A helical minibinder against a clostridial sigma factor

The starting design was a 94-residue minibinder that laid its second and third helices against a largely helical surface of a Sigma-70 family RNA polymerase sigma factor from Clostridium. All structures were modelled, and all effects on binding were predicted from those models, not measured.

Target sequence: MDKEIYSLIKKRSEKGMELLINEYAPLIKAIVKKHLYNFPQYHEECINDVYLKIWNNITSFDKEKNILKNWIAAIAKYRAIDYKRKYLKTLEHINVKLEM

Starting binder: SKREELRRALDELAERAERGEITPEEFLDRFHDAFSELRDEAEEAGGATPDEKRMMSHIEMVLVAFDEARGDTEEPPTREEVRTFVERAREVLQ

Backbone model:
Amino acid sequence: MDKEIYSLIKKRSEKGMELLINEYAPLIKAIVKKHLYNFPQYHEECINDVYLKIWNNITSFDKEKNILKNWIAAIAKYRAIDYKRKYLKTLEHINVKLEM
Amino acid sequence: SKREELRRALDELAERAERGEITPEEFLDRFHDAFSELRDEAEEAGGATPDEKRMMSHIEMVLVAFDEARGDTEEPPTREEVRTFVERAREVLQ
């Protein structure tokens, strides 16, 4: 399954993304919910960004060194943490203003 | 250049981490912030140039690979892990 998903996405076939979503949506959702717990309003946007990152960066995946599942999980984690950092900075800006 | 700015930040933070002035965890936090700021600036300028997109994509993949190697651990990064990260990031930014 993973070899088929990888091959199809590398050939720019949307069927590859359909198969990826079928197989990995529960994993991606779980990771995003875990790392972006305090910001549920951004879960859908973050998940969509994960799919876009996979589509645009599949050639960066090294199948000789890595497992596709682990690569997808790492992208989901990075994107969720990046979203969290952005919105924590917004909260810190507000707090600095209130303390002045 | 954006590449030179990020390389300078990487080298400065790596040196401070080696001196013990900041922890490995603080190094990664500050470098991630510097990268995110640079990415946001590129996006606000109406989009990234092709060279900027390639450089930022490579740095993102170094960050992804770092998380992949650590798995789903909650422990802070070690000095050795930071040194490996710095080596890979330098290859992108040279």

The binder's second helix made mostly polar contacts with the target's Asp82, Arg85 and Lys89, while its third packed around the target's Ala74, Ile75 and Tyr78. Each variant was compared with the parent sequence, meaning the best design up to that point.

The variant with tyrosine in place of Arg39 showed essentially unchanged predicted binding. The arginine had hydrogen-bonded to the target's Tyr78 and paired with Asp82, but lay near the like-charged Arg79. Tyrosine made only glancing contacts, and the binder's Glu60 gained a salt bridge to Arg79, so losses and gains may have cancelled.

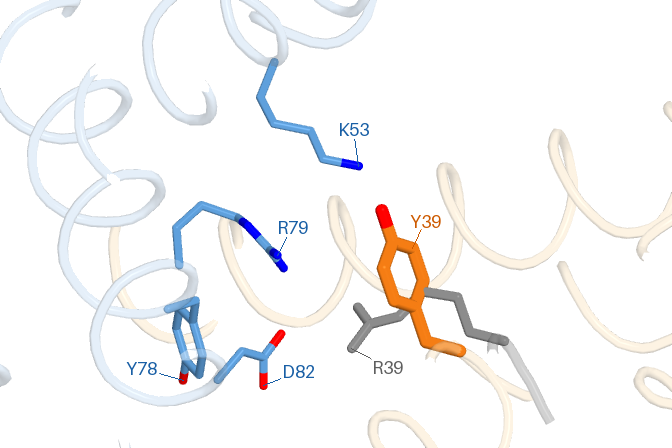
Tyrosine in place of Arg39 beside target Lys53, Tyr78, Arg79 and Asp82, with the old side chain gray, the new one orange and target residues blue. Each close-up shows one of several predicted models, with close polar atoms joined by dashes; the text goes by what most predictions agree on, which may be fewer bonds.

Glycine in place of Asp29 yielded a binder expected to hold about as firmly as the parent. A salt bridge to the target's Arg85 disappeared, but the binder's Asp33 also paired with that arginine and may have sufficed.

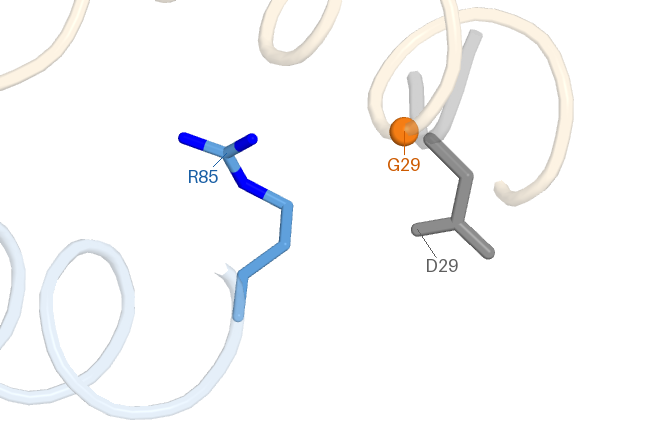
Glycine in place of Asp29, with target Arg85.

Aspartate in place of His32 weakened predicted affinity. The histidine had packed against the target's Tyr78 and Arg85 and hydrogen-bonded to the latter. The variant could not be placed reliably, suggesting that a short acid was a poor substitute for a ring, even beside an arginine.

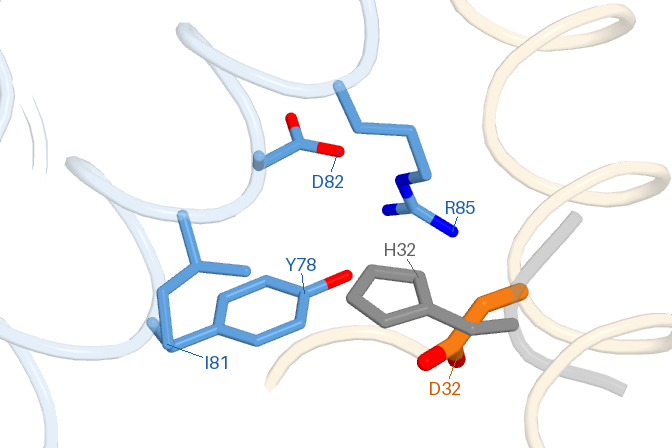
Aspartate in place of His32, with target Tyr78, Asp82 and Arg85.

According to the model, valine in place of Met61 together with methionine in place of Leu63 probably lowered affinity. The original residues had rested on the target's Asn57 and Ser60, and on Tyr78, respectively. No dependable arrangement emerged, and neither replacement could be singled out.

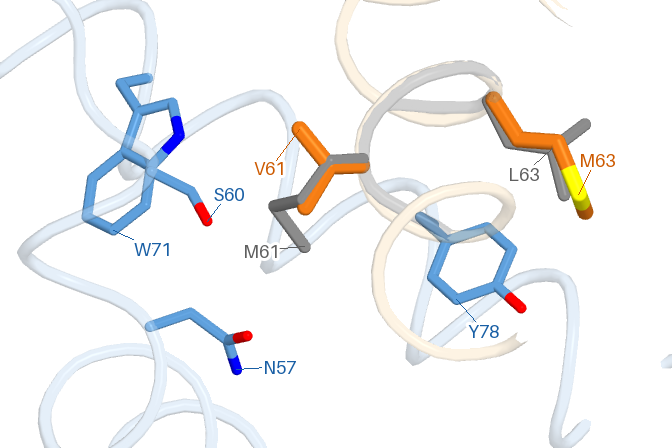
Valine in place of Met61 and methionine in place of Leu63, overlaid on the earlier pose with target Asn57, Ser60, Trp71 and Tyr78.

Glycine in place of Glu60 was notable for impairing predicted binding, and left the binder's position uncertain. The glutamate had paired with the target's Lys53 and packed against Tyr78. Glycine could do neither, and may also have loosened the helix.

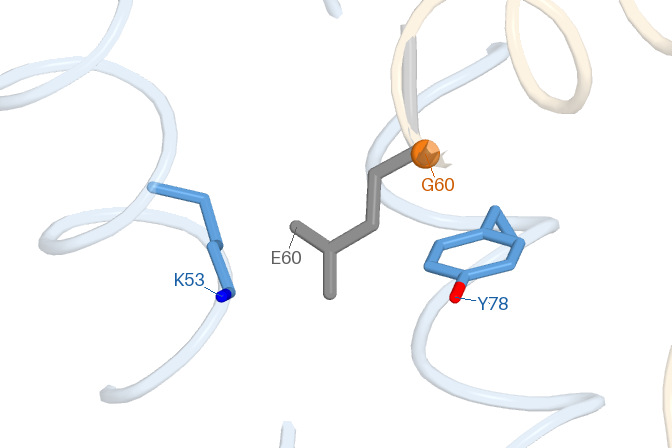
Glycine in place of Glu60, overlaid on the earlier pose with target Lys53 and Tyr78.

The variant with tyrosine in place of Ile59 showed much the same computed binding. Neither residue made a lasting contact with the target. The binder nevertheless shifted, with Val64 reaching the target's Trp71 and Asp67 reaching Tyr78, while His32 and Glu60 left that tyrosine.

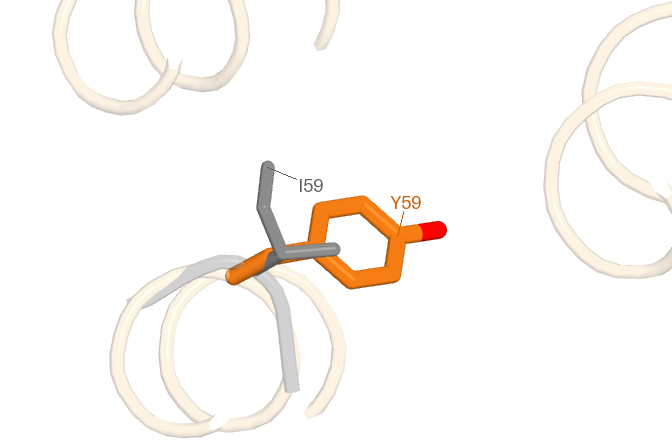
Tyrosine in place of Ile59, with no target residue near enough to draw.

Serine in place of His32, combined with lysine in place of Glu68, gave a binder predicted to hold less firmly, with no well-defined placement. The ring against the target's Tyr78 and Arg85 was gone, and the residue that had packed on Asn66 and Asn70 was reversed in charge. Either could have been responsible.

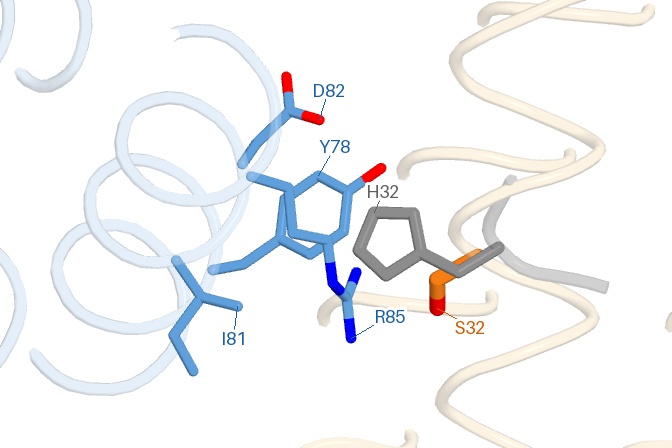
Serine in place of His32, with target Tyr78, Asp82 and Arg85.

Isoleucine in place of Met61 reduced predicted affinity, and the complex could not be modelled with confidence. Isoleucine branches next to the backbone, and perhaps could not follow the flexible methionine toward the target's Asn57 and Ser60.

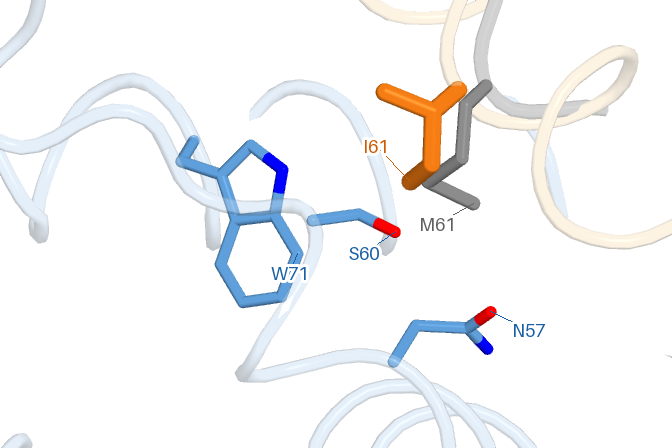
Isoleucine in place of Met61, with target Asn57, Ser60 and Trp71.

In the model, glutamate in place of Arg39 probably did not alter affinity. It paired with the target's Arg79, as did the binder's Glu60, but now lay near the like-charged Asp82. Either charge at position 39 thus met both a partner and a source of repulsion.

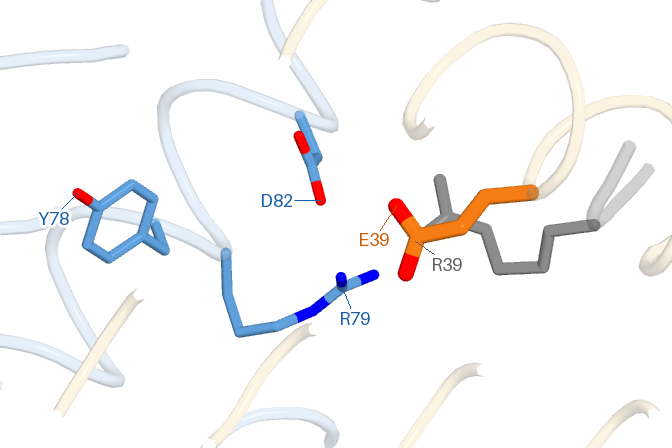
Glutamate in place of Arg39, with target Tyr78, Arg79 and Asp82.

Glutamate in place of His32, with histidine in place of Glu68, merited attention for worsening computed binding. No trustworthy pose was found. Loss of the ring beside the target's Tyr78 was again a plausible cause, though the change beside Asn66 and Asn70 could have contributed.

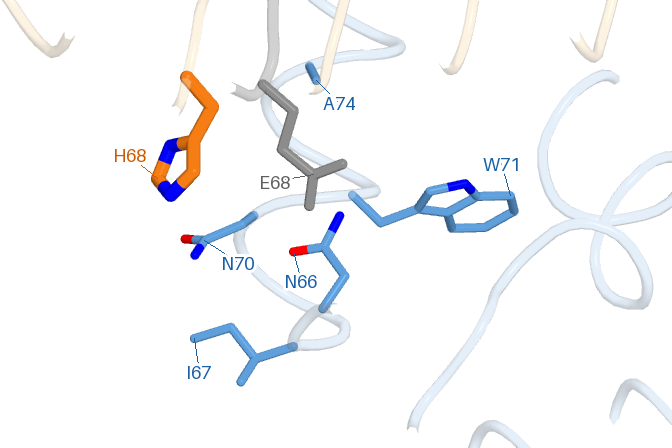
Histidine in place of Glu68, with target Asn66, Asn70, Trp71 and Ala74.

The variant with tyrosine in place of His32 showed predicted binding level with the parent's. The new ring still packed on the target's Tyr78 and Arg85 without the hydrogen bond, while the binder shifted and exchanged several polar contacts. Ring packing therefore seemed to matter more than that bond.

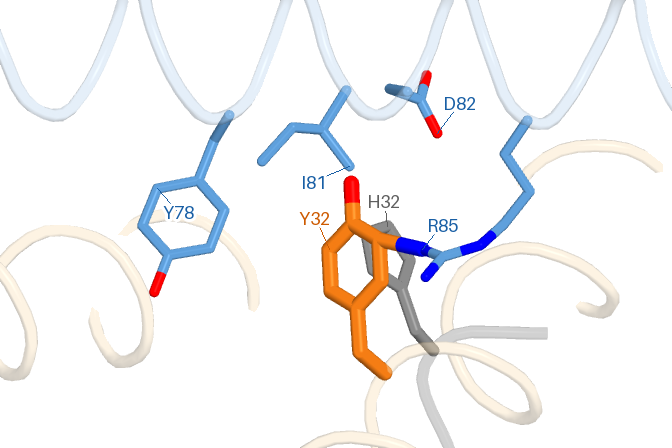
Tyrosine in place of His32, with target Tyr78, Asp82 and Arg85.

Leucine in place of Met61 produced a binder expected to grip less firmly, and its placement was unresolved. Like isoleucine, leucine is hydrophobic but branched, which suggested that shape counted for more than hydrophobicity beside the target's Asn57 and Ser60.

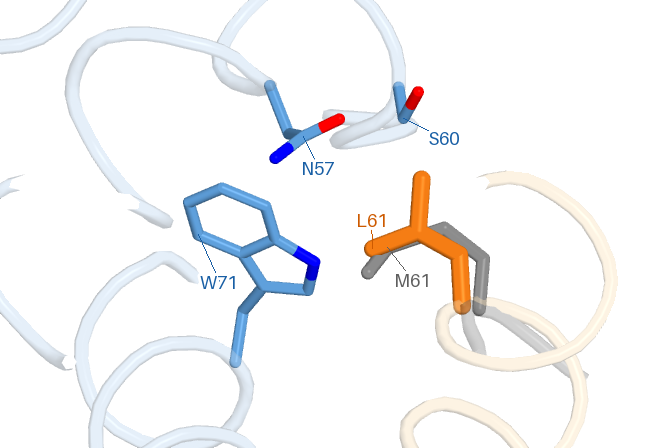
Leucine in place of Met61, with target Asn57, Ser60 and Trp71.

Lysine in place of Asp72 left predicted affinity about where it was. This loop residue lost its salt bridge to the target's Lys34 and found no new partner, so the pair apparently contributed little.

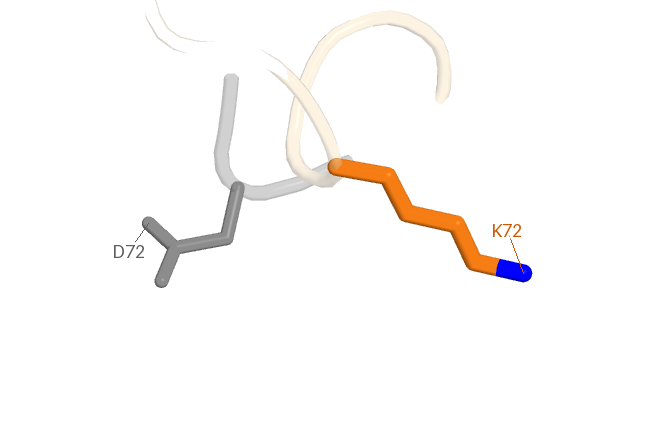
Lysine in place of Asp72, with the old binder overlaid on the new pose and no target residue within drawing range.

By the model's estimate, phenylalanine in place of Ser57 together with isoleucine in place of Glu60 probably raised affinity, and this variant became the parent sequence. Position 57 exchanged a hydrogen bond to the target's Asn57 for packing on Trp71 and Ala74. Position 60 gave up its salt bridge to Lys53 but stayed against Tyr78. The binder shifted, its Arg39 parting from the target's Asp82 and its Glu43 hydrogen-bonding to Asn57. Covering more nonpolar surface plausibly outweighed the lost polar contacts, although neither replacement was tried alone.

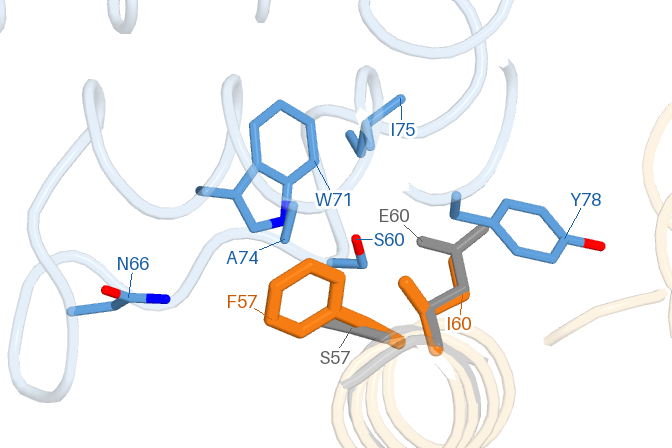
Phenylalanine in place of Ser57 and isoleucine in place of Glu60, with the old binder overlaid on the new pose beside target Trp71, Ala74, Ile75 and Tyr78.

Asparagine in place of Arg39 was of interest because it improved predicted binding, and it was retained. In the new pose the arginine had merely packed on the target's Tyr78, and asparagine only brushed Tyr78 and Lys53. Removing a long, unpaired positive charge near basic target residues may have helped.

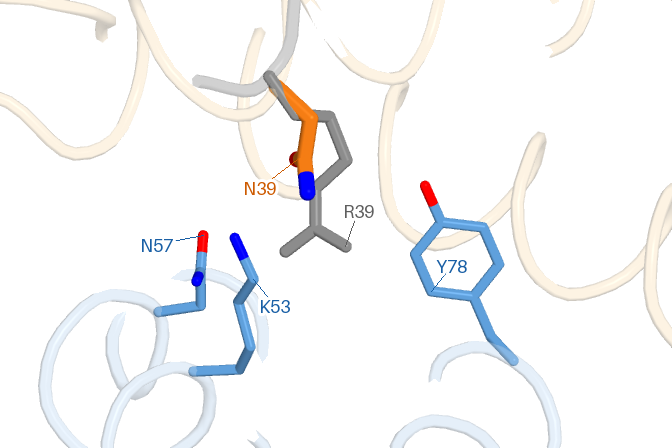
Asparagine in place of Arg39, with target Lys53, Asn57 and Tyr78.

The variant with tyrosine in place of Arg54 showed better computed binding and became the next parent. Arginine had packed on the target's Ser60, whereas tyrosine grazed Ser60, Asp62 and Lys65. These faint contacts did not account for the gain.

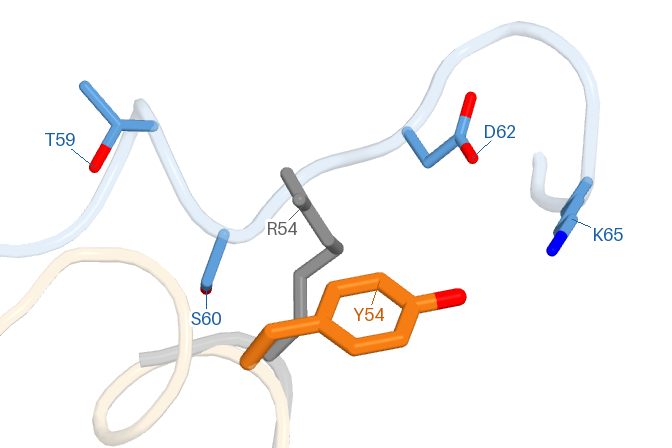
Tyrosine in place of Arg54, with target Ser60, Asp62 and Lys65.

Tyrosine in place of Glu43 yielded a binder predicted to hold far less firmly. Glutamate had hydrogen-bonded to the target's Asn56 and Asn57. Tyrosine kept the bond to Asn57 and packed on both residues and Lys53, while the binder's Asp29 lost a backbone hydrogen bond with Arg85. A bulky ring may have suited this polar patch poorly, but the contacts did not explain so large a loss.

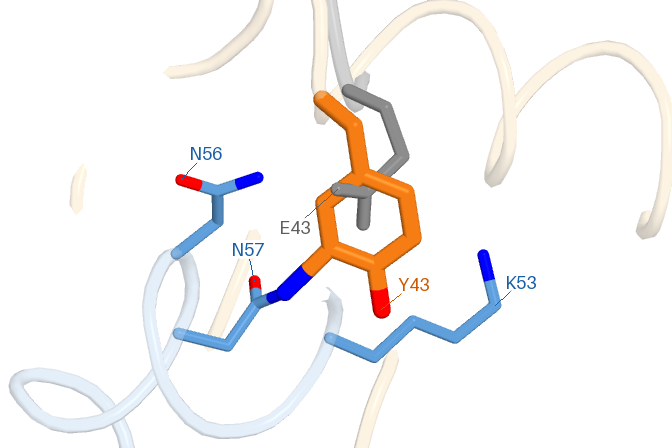
Tyrosine in place of Glu43, with target Lys53, Asn56 and Asn57.

Methionine in place of Phe57 improved predicted affinity and was carried forward. Phenylalanine had covered the target's Trp71, Ala74 and Ile75. Methionine kept Trp71 and Ile75 and also reached Lys53, Asn57 and Ser60, while the binder's Met61 settled onto Trp71 and Ala74. A few neighbouring contacts were lost, but the flexible chain apparently fitted better than the rigid ring.

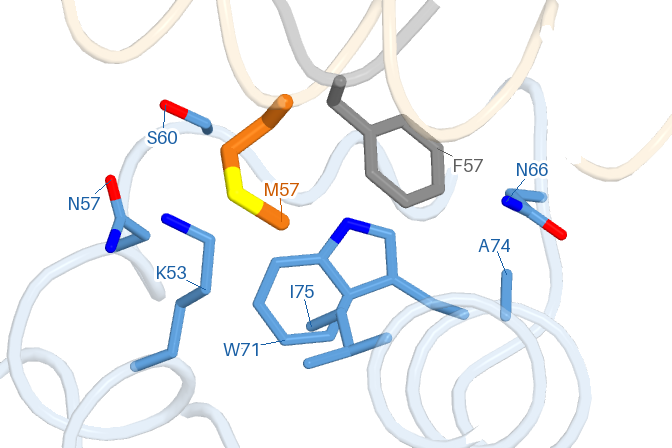
Methionine in place of Phe57, with target Lys53, Asn57, Ser60, Trp71, Ala74 and Ile75.

As modelled, phenylalanine in place of His32 with glutamate in place of Met61 probably left affinity unchanged, and the parent was kept. Phenylalanine lacked the histidine's hydrogen bond, by then made to the target's Asp82, but packed on Tyr78, Ile81, Asp82 and Arg85. Glutamate largely gave up the methionine's packing on Trp71 and Ala74. The effects may have offset each other, or this parent may have tolerated an unbranched polar residue at position 61.

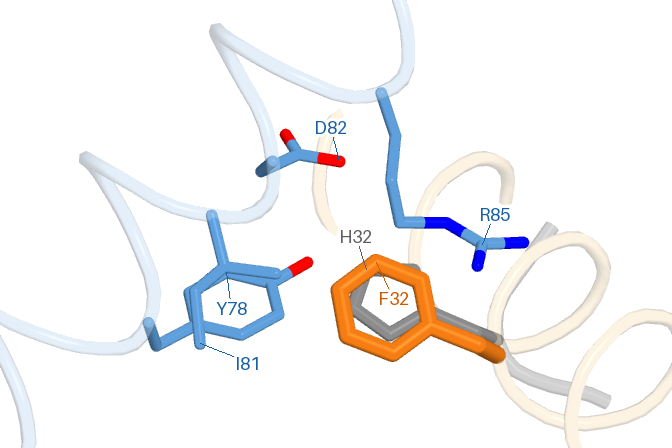
Phenylalanine in place of His32, with target Tyr78, Ile81, Asp82 and Arg85.

The best design overall carried asparagine in place of Arg39, tyrosine in place of Arg54, methionine in place of Ser57 and isoleucine in place of Glu60. Its interface was confidently modelled, and its predicted binding was far better than at the start.

Final binder: SKREELRRALDELAERAERGEITPEEFLDRFHDAFSELNDEAEEAGGATPDEKYMMMHIIMVLVAFDEARGDTEEPPTREEVRTFVERAREVLQ

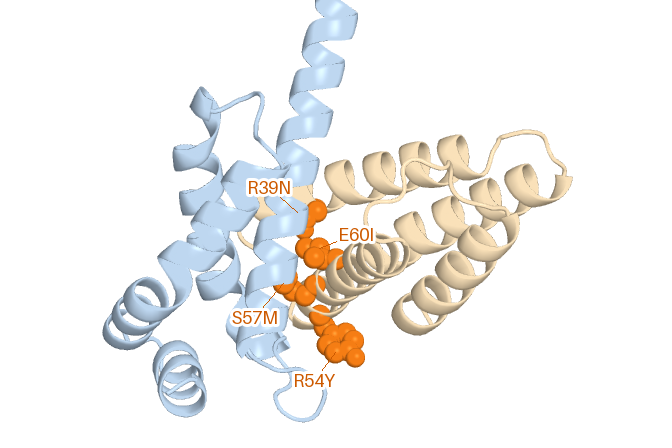
The final complex, with the target pale blue, the binder pale orange and side chains that differ from the start as orange spheres.

The predictions favored a nonpolar centre over the target's Trp71, Ala74, Ile75 and Tyr78, supplied by the binder's Met57, Ile60, Met61, Leu63 and Val64. Position 57 did best with flexible methionine, position 60 needed a side chain able to reach Tyr78, and position 32 needed a ring against Tyr78 and Arg85. Around this centre, the models preferred small, neutral asparagine at 39, tyrosine at 54 and glutamate at 43, with the first and last of these ultimately bonded to the target's Lys53. Acidic binder residues met the target's Lys77, Arg85, Lys86 and Lys89, although the starting salt bridges from positions 29 and 72 were individually dispensable. The predictions argued against small or acidic residues at 32, glycine at 60, branched side chains at 61 and, most strongly, tyrosine at 43.